Scientist: The target is the transcriptional repressor NrdR from Actinomycetota: MRCPFCHNPDSRVIDSREADEGATTRRRRSCPACGRRFTTVEEAVLAVVKRSGVSEPFNRSKVVAGVRRACQGRPVDEDQLQKLAQQVEDAIRATGAAEVPSNEVGLAILRPLRELDEVAYLRFASVYRAFTSLEDFEKEITELRARHVAAGTPPLPGMQDPPARRRGGGRGQAASGGSAAAT

The starting minibinder is: MSYDFYFDDDEDEFQKLFLEALRKIAAESYKNSKKFYAFVYLLRKAPGMTLDEAYELARKLLKQ

This is the structural model for those sequences.
Amino acid sequence: MRCPFCHNPDSRVIDSREADEGATTRRRRSCPACGRRFTTVEEAVLAVVKRSGVSEPFNRSKVVAGVRRACQGRPVDEDQLQKLAQQVEDAIRATGAAEVPSNEVGLAILRPLRELDEVAYLRFASVYRAFTSLEDFEKEITELRARHVAAGTPPLPGMQDPPARRRGGGRGQAASGGSAAAT
Amino acid sequence: MSYDFYFDDDEDEFQKLFLEALRKIAAESYKNSKKFYAFVYLLRKAPGMTLDEAYELARKLLKQ
């Protein structure tokens, strides 16, 4: 790697450390020409491309933020959003592409979100797939309800968490951190 | 302009588009399905409620 100080084309690695649970490698380098030391960071390339062609590195926090908007008022906590964003990243990286359109990031959200909260899924899908008719909604709802029957999930009413603030759909607790999971 | 959830950081834009979708659907469905309009409205308003619970509540509210 070229020295950032004297532009010597070579520098040697004198130390390497993993960071971010092995996602990045930090290297300490020394320039044989000027003797200066500097640090570099290596990581797997993944970029998200806007429709205009502008791009940036993939950022899980943007996936979390985008999904959080569909989850307003839903019993979904930050830990669940972080796990969903990790699932989305894993799915995108499995394609082997170095660049992905933002639209495909959105498509990768649909399945994990459907499994997390079906109401949030419908909100997200309605905006993202630009539903234009009642028929679009009815099709999605029919498919979601059919999955409950196929999976052996007990049908309503009263077979699932109540409409209060429980994990996974509703519960009934007050106030503090535990009650955040109550809705 | 198309919504880009990844690059757009405007939380209000998502909610605005969702409301616009609901209004368009309600206008189209006025004569056909009061039950389904009530259900879609409940999806926006029913925190903590499962999909099945919201659907059945809307059905009951309009059965009268």
């Amino acid at each position: 790697m070229r020295c950032p100080f004297c532009h010597n084309p070579d520098s040697r690695v004198i130390d390497s450390r993993e960071a971010d649970e092995g996602a990045t490698t930090r290297r300490r380098r020394s320039c044989p020409a000027c003797g200066r030391r500097f640090t570099t960071v290596e990581e797997a390339v993944l970029a998200v491309v806007k429709r205009s062609g502008v791009s940036e590195p993939f950022n899980r926090s943007k996936v979390v933020a985008g999904v959080r908007r569909a989850c307003q008022g839903r019993p979904v906590d930050e830990d669940q959003l972080q796990k969903l964003a990790q699932q989305v990243e894993d799915a995108i990286r499995a394609t082997g592409a170095a660049e992905v359109p933002s639209n495909e990031v959105g498509l990768a959200i649909l399945r994990p979100l459907r499994e997390l909260d079906e109401v949030a899924y419908l909100r997200f899908a309605s905006v993202y797939r630009a539903f234009t008719s009642l028929e679009d909604f009815e099709k999605e709802i029919t498919e979601l309800r059919a999955r409950h029957v196929a999976a052996g999930t007990p049908p309503l009413p009263g077979m699932q968490d109540p409409p209060a603030r429980r994990r996974g759909g509703g519960r009934g607790q007050a106030a503090s951190g535990g009650s955040a999971a109550a809705t | 302009m198309s919504y880009d959830f990844y690059f757009d950081d405007d939380e209000d834009e998502f909610q605005k588009l969702f409301l616009e979708a609901l209004r368009k659907i309600a206008a189209e469905s006025y004569k056909n399905s009061k039950k389904f309009y009530a259900f879609v409205y409940l999806l926006r308003k029913a925190p903590g409620m499962t999909l099945d619970e919201a659907y059945e509540l809307a059905r009951k509210l309009l059965k009268q």

All structures and binding effects here are computed rather than measured.

Is it true that p.Phe5Pro, in a binder loop, would leave binding unaffected?

Colleague: The starting binder cannot be placed reliably, so Phe5's contacts are unknown. But no, predicted binding rises, and this mutant becomes the parent sequence. Pro5 rests against target Ile109, Phe124 and Tyr128. Its ring probably stiffens the loop while fitting this hydrophobic patch.

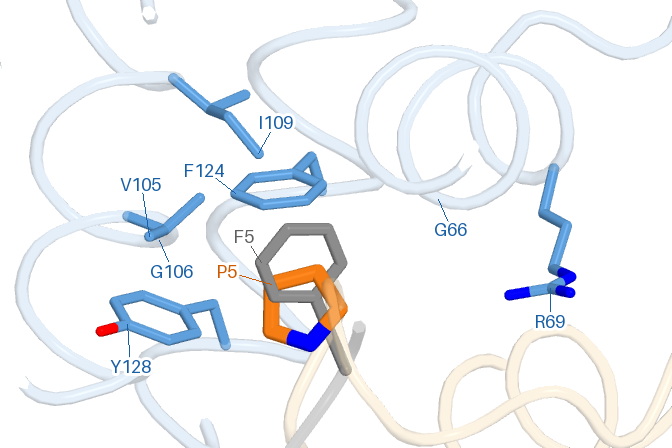
The p.Phe5Pro site, with the old side chain gray, the new one orange and target residues, including Ile109, Phe124 and Tyr128, blue. Dashes in these pictures mark polar contacts in a single prediction; a bond that most other predictions lack is treated as absent in the text.

Scientist: Binder Ala21, in helix 1, grazes target Ser126 and Phe131. How does p.Ala21Ile alter the interaction?

Colleague: The modelled interaction is enhanced, and the substitution is kept. Ile21 presses against both residues, plus target Val127 and Phe137, probably filling space that alanine leaves empty. The binder also shifts, bringing its Tyr55 against target Pro157.

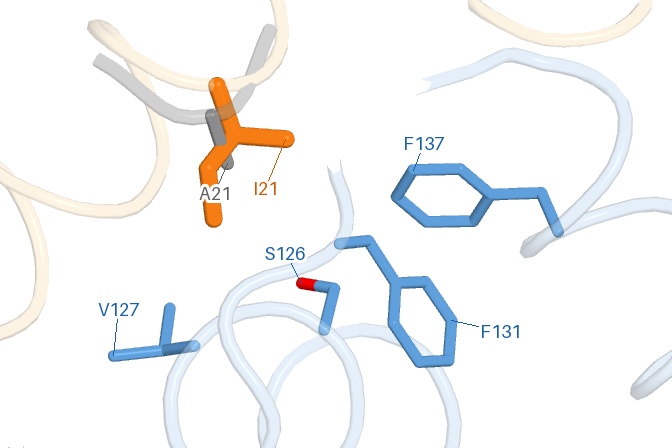
The p.Ala21Ile site with target Ser126, Val127, Phe131 and Phe137.

Scientist: Binder loop residue Tyr3 lies against target Val127. Does p.Tyr3Phe strengthen the hold?

Colleague: No, predicted binding weakens, so Tyr3 stays. Phe3 still meets Val127, but the binder moves. Despite new polar contacts with target Lys50 and Arg51, binder Pro5 leaves target Ile109 and Phe124, and binder Tyr6 loses its hydrogen bond to target Glu56. Tyr3's hydroxyl may help position the loop.

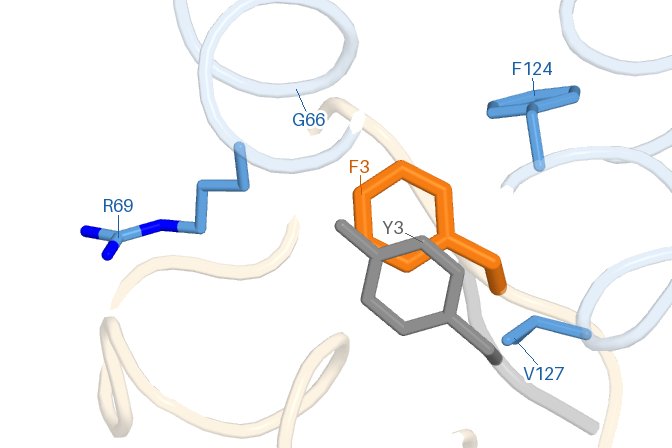
The p.Tyr3Phe site with target Gly66, Arg69, Phe124 and Val127.

Scientist: In helix 2, the backbone of binder Ala46 hydrogen-bonds to target Arg74. How would you characterise the impact of p.Ala46Leu on the bound state?

Colleague: The computed bound state is stabilised, and Leu46 carries forward. In a shifted pose, it takes over from binder Leu43, contacting target Leu122 and Phe137 and making a backbone hydrogen bond to target Arg123. Binder Leu42 reaches target Leu134 and Phe137, and binder Asp8 forms a salt bridge with target Arg69. Better coverage of the hydrophobic surface may explain the gain.

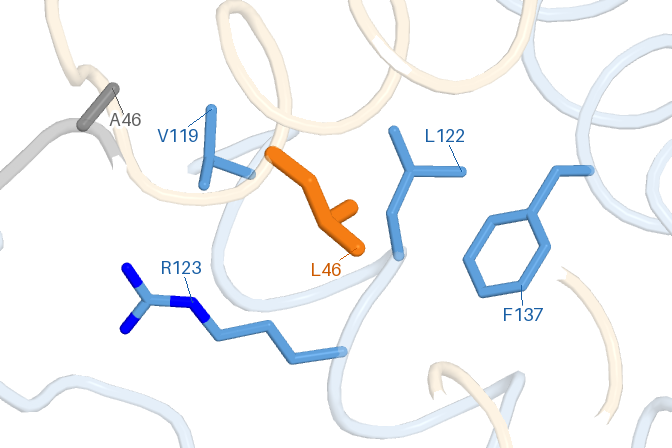
The p.Ala46Leu site, old binder overlaid on the new pose, with target Leu122, Arg123 and Phe137.

Scientist: Binder Lys45, in helix 2, sits near target Arg145, while binder loop residue Met49 has no lasting contact. Would p.Lys45Ile/p.Met49Leu leave binding unaffected?

Colleague: No, binding is expected to rise, and both join the parent sequence. Ile45 meets target Gly158 and Met159, while Leu49 finds no steady partner. Relief of repulsion between positive charges is plausible, though neither substitution is tested alone.

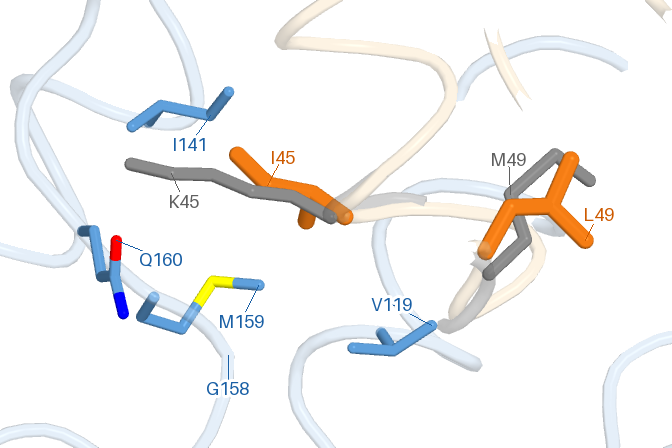
The p.Lys45Ile/p.Met49Leu sites, old binder overlaid on the new pose, with target Ile141, Gly158 and Met159.

Scientist: In helix 1, binder Phe18 contacts target Arg123 and Val127, while binder Tyr30 has no stable contact. What does p.Phe18Asp/p.Tyr30Phe do to the interaction?

Colleague: The predicted interaction is greatly diminished, and neither is kept. The mutant has no reliable placement on the target. Burying aspartate's charge beside Val127 is the likelier cause, but position 30 may contribute.

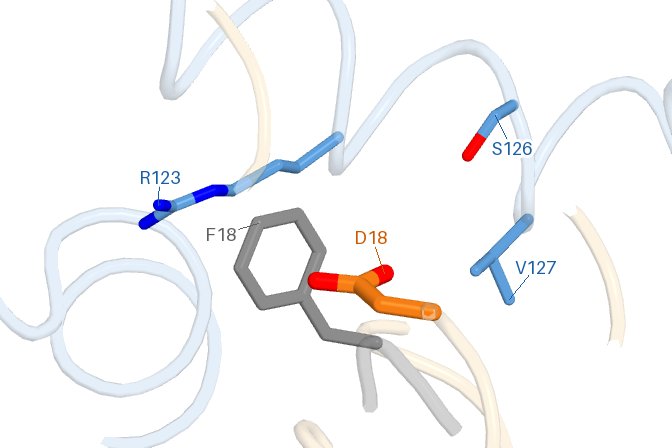
The p.Phe18Asp site with target Arg123, Ser126 and Val127.

Scientist: In the binder loop, Tyr3 touches target Val127, and Phe7 touches target Val48, Val49, Lys50, Glu56 and Ser102. Does p.Tyr3Arg/p.Phe7Leu strengthen binding?

Colleague: No, modelled binding gets weaker, and the parent sequence stands. Arg3 retains Val127, but Leu7 misses Val49 and Glu56. Binder Pro5 also loses target Ile109, and binder Tyr6 loses target Glu56. One or both aromatic side chains may brace the loop.

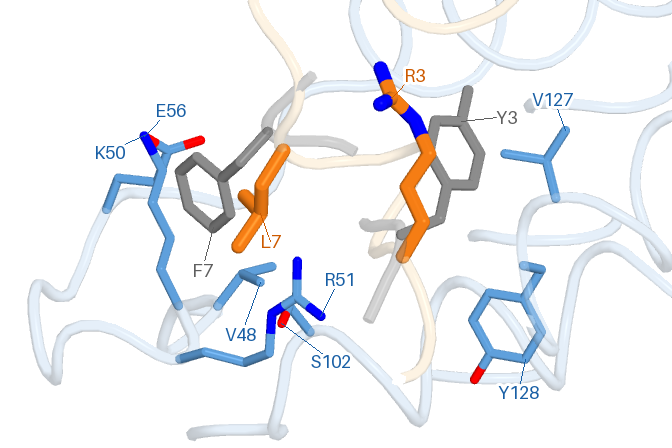
The p.Tyr3Arg/p.Phe7Leu sites with target Val48, Lys50, Glu56, Ser102 and Val127.

Scientist: In helix 2, binder Lys34 has no steady contact, and binder Tyr37 brushes target Pro163. How does p.Lys34Pro/p.Tyr37Asn affect the bound state?

Colleague: It is strongly destabilised in the prediction, so both are dropped. Neither new residue engages the target, and binder Pro5 and Phe7 lose target Ile109 and Val49, respectively. Proline and asparagine generally suit helices poorly, so either might disturb the binder's fold.

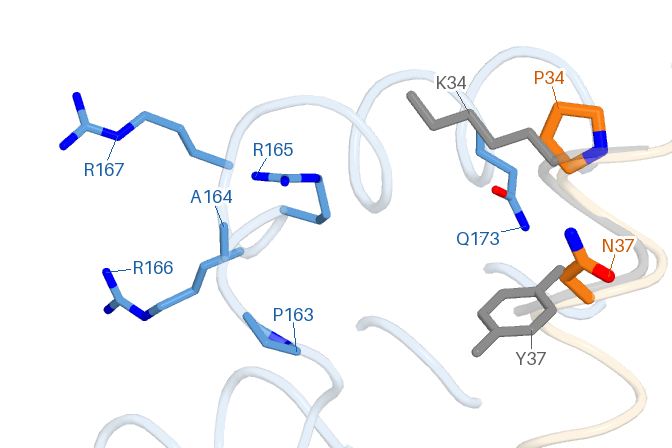
The p.Lys34Pro/p.Tyr37Asn sites with target Pro163, Arg165 and Gln173.

Scientist: Binder loop residue Ser2 hydrogen-bonds to target Arg51, and binder Ala38, in helix 2, just reaches target Leu134 and Glu138. Is binding unaffected by p.Ser2Lys/p.Ala38Arg?

Colleague: No, predicted binding rises, and both are retained. Lys2 only skims Arg51, but Arg38 lies along Leu134 and forms salt bridges with target Glu135 and Glu138. Binder Lys35 and Phe39 also meet Leu134, and binder Ile25 meets target Thr132. Arginine seems suited to this hydrophobic spot with an acidic rim, although its contribution is not isolated.

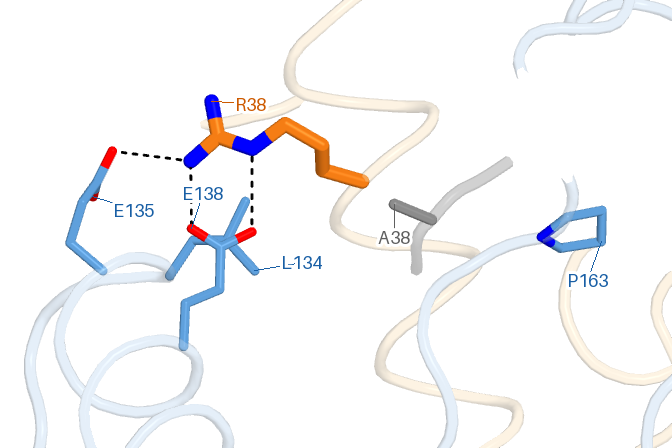
The p.Ala38Arg site with target Leu134, Glu135 and Glu138.

Scientist: Binder Tyr41, in helix 2, leans on target Pro162. How does p.Tyr41Glu alter the interaction?

Colleague: It leaves the computed interaction essentially unaltered, so Tyr41 remains. Glu41 touches target Pro162 and Pro163, and binder Arg44 also reaches Pro163. An aromatic ring appears dispensable here.

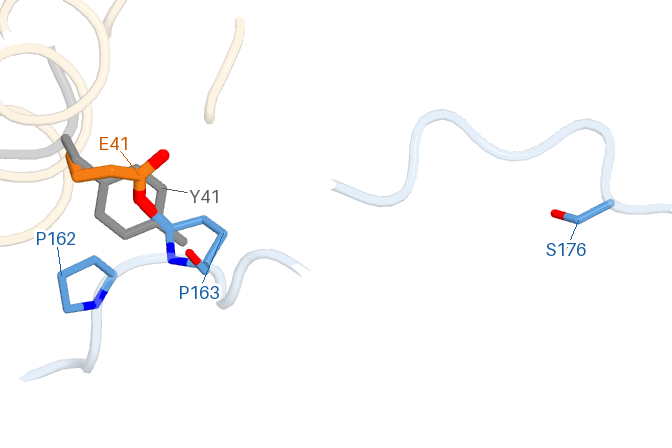
The p.Tyr41Glu site with target Pro162, Pro163 and Ser176.

Scientist: Binder Phe18 rests on target Arg123 and Val127, while binder Asp52, in helix 3, has no lasting contact. Does p.Phe18Leu/p.Asp52Ser tighten the hold?

Colleague: No, predicted binding stays roughly where it was, and neither is adopted. Leu18 keeps both contacts. Set beside the aspartate mutant, this suggests that position 18 needs nonpolar bulk, which need not be aromatic.

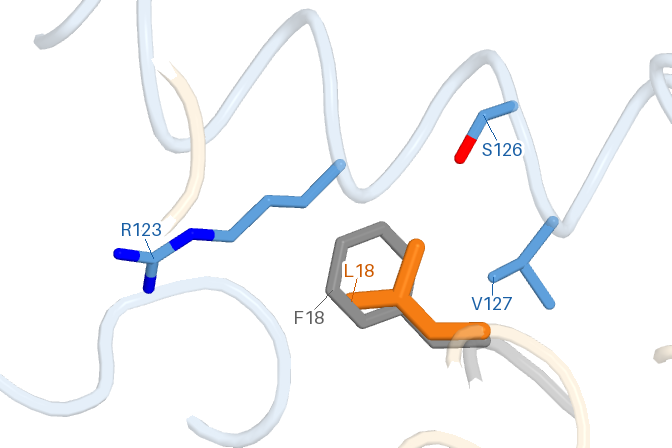
The p.Phe18Leu site with target Arg123, Ser126 and Val127.

Scientist: Binder Glu28, in helix 1, has no regular target partner. What is the impact of p.Glu28Gln on the bound state?

Colleague: Its modelled stability is about the same, so Glu28 stays. Gln28 hydrogen-bonds to the backbone of target Thr132, but binder Ile25 loses that residue and binder Phe7 loses target Val49. The changes may cancel out.

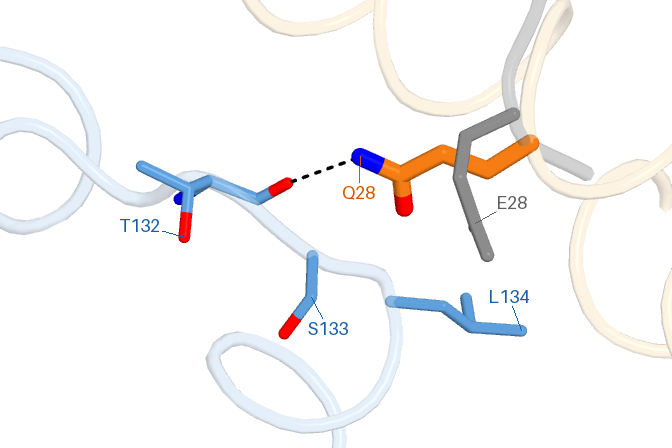
The p.Glu28Gln site with target Thr132, Ser133 and Leu134.

Scientist: Binder Ile25, in helix 1, contacts target Thr132, Ser133, Leu134 and Phe137. Is it true that p.Ile25Val would leave binding unaffected?

Colleague: Yes, essentially unaffected in the prediction, and the parent sequence is unchanged. Val25 keeps only Ser133 and Leu134, while binder Glu28 approaches the similarly charged target Glu135. Isoleucine's extra reach apparently adds little.

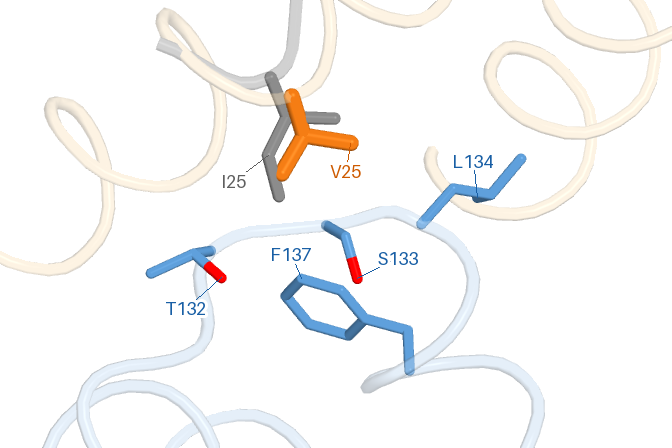
The p.Ile25Val site with target Thr132, Ser133, Leu134 and Phe137.

Scientist: Binder Ile21 sits among target Ser126, Val127, Phe131 and Phe137, while binder Leu51, in helix 3, has no steady contact. How does p.Ile21Phe/p.Leu51Thr change the interaction?

Colleague: The predicted interaction is diminished, and both are discarded. Phe21 loses Val127 and Phe137, and binder Ile25 loses target Thr132 and Phe137. Binder Tyr3 and Tyr41 gain hydrogen bonds to the target backbone, and binder Ile45 reaches Phe137, without making up the difference. The ring may fit poorly, or Thr51, still without a target partner, may weaken the binder's fold.

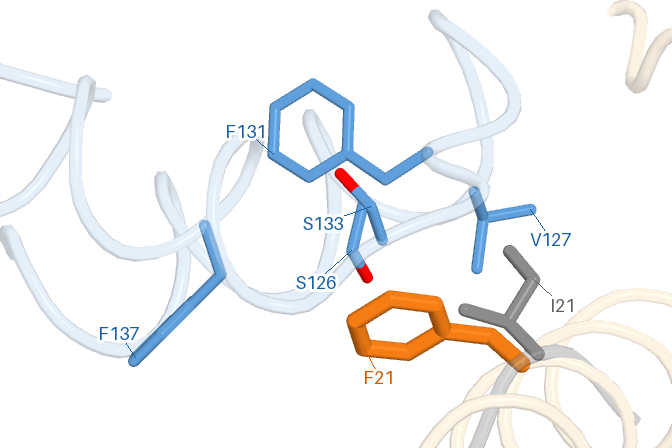
The p.Ile21Phe site with target Ser126, Val127, Phe131 and Phe137.

Scientist: Binder Pro47, in helix 2, lightly touches target Arg123. Does p.Pro47Phe strengthen the hold?

Colleague: Yes, it strengthens computed binding and enters the parent sequence. Phe47 still only grazes Arg123. Binder Leu22 gains target Phe137, while binder Leu46 loses target Leu122. These contacts do not clearly explain the gain, though removing proline may ease the helix backbone.

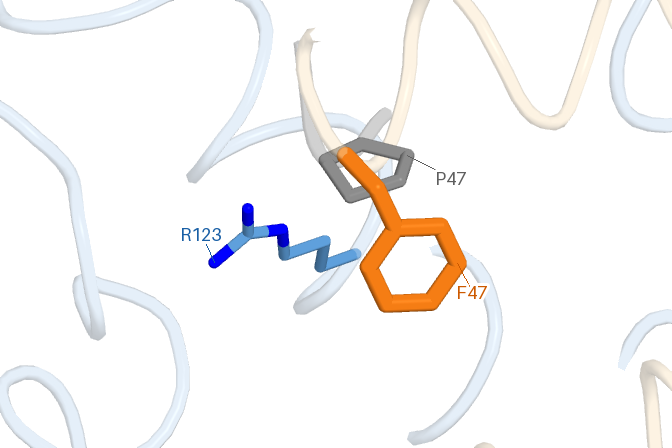
The p.Pro47Phe site with target Arg123.

Scientist: In this parent sequence, binder Ile25 still meets target Thr132, Ser133, Leu134 and Phe137. How does p.Ile25Val affect the bound state now?

Colleague: Its predicted stability is essentially unaltered, so Ile25 remains. Valine again keeps Ser133 and Leu134. Binder Leu22 loses target Phe137, and binder Tyr6 gains target Phe58. Either branched side chain seems adequate.

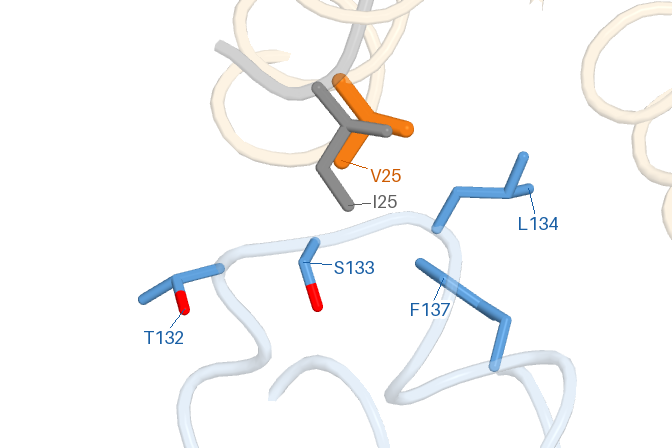
The p.Ile25Val site with target Thr132, Ser133, Leu134 and Phe137.

Scientist: Binder Lys31, in helix 1, makes no persistent target contact. Would p.Lys31Asp leave binding unaffected?

Colleague: Yes, modelled binding hardly changes, and Lys31 is retained. Asp31 has no steady partner either, which probably explains why reversing the charge is tolerated. Binder Ile25 and Tyr37 lose target Thr132 and Arg165, respectively, at no evident cost.

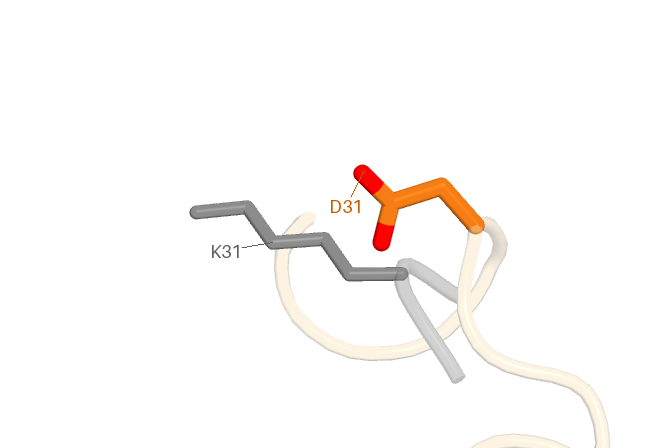
The p.Lys31Asp site, with no target residue near enough to draw.

Scientist: In helix 1, binder Leu17 touches target Val127, and binder Phe18 touches target Arg123 and Val127. How does p.Leu17Met/p.Phe18Leu alter the interaction?

Colleague: It leaves the predicted interaction much the same, and neither carries forward. Met17 and Leu18 preserve those contacts, suggesting that this surface accepts several nonpolar shapes.

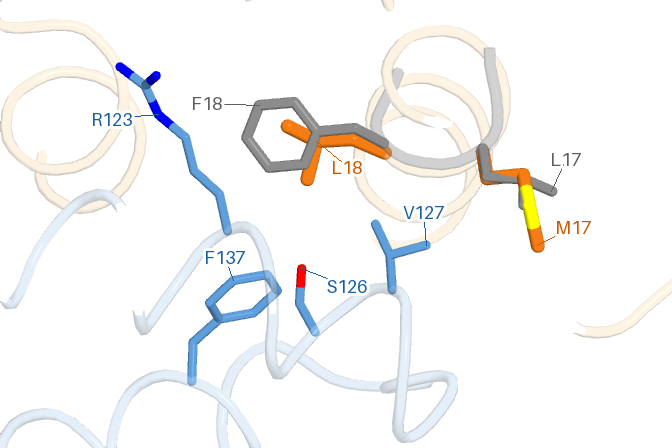
The p.Leu17Met/p.Phe18Leu sites with target Arg123, Ser126, Val127 and Phe137.

Scientist: Which design is best overall?

Colleague: The one carrying p.Ser2Lys/p.Phe5Pro/p.Ala21Ile/p.Ala38Arg/p.Lys45Ile/p.Ala46Leu/p.Pro47Phe/p.Met49Leu. It is predicted to bind far better than the start, with a confidently modelled interface. Its sequence is: MKYDPYFDDDEDEFQKLFLEILRKIAAESYKNSKKFYRFVYLLRILFGLTLDEAYELARKLLKQ

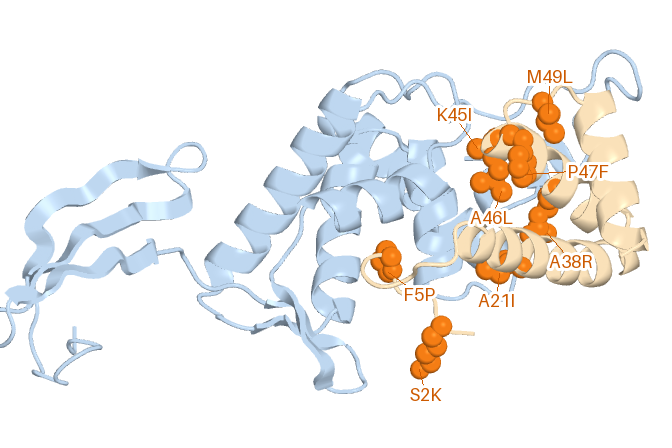
The whole final complex, with the target pale blue, the binder pale orange and side chains that differ from the start as orange spheres.

Scientist: What does this target want from a binder?

Colleague: The predictions favor broad hydrophobic contact edged by polar bonds. In the binder loop, that means proline at 5 against target Ile109, Phe124 and Tyr128, flanked by aromatic residues. Binder Tyr3 hydrogen-bonds to the backbone of target Gly66, binder Tyr6 hydrogen-bonds to target Glu56, and binder Phe7 covers target Val48 to Lys50.

On helix 1, they favor nonpolar side chains at binder positions 14, 17 and 18 around target Val127, although Phe14 is never varied. Isoleucine is preferred at 21, while isoleucine or valine serves at 25. On helix 2, they favor leucine at 46 against target Phe137 and, judging from paired substitutions, isoleucine at 45 and arginine at 38, the latter facing target Glu135 and Glu138.

The predictions argue against removing binder Tyr3's hydroxyl. Less certainly, because these changes come in pairs, they disfavor aspartate at binder position 18, phenylalanine at 21, a smaller residue at 7, positive charge near target Arg145, and residues that could unsettle helix 2.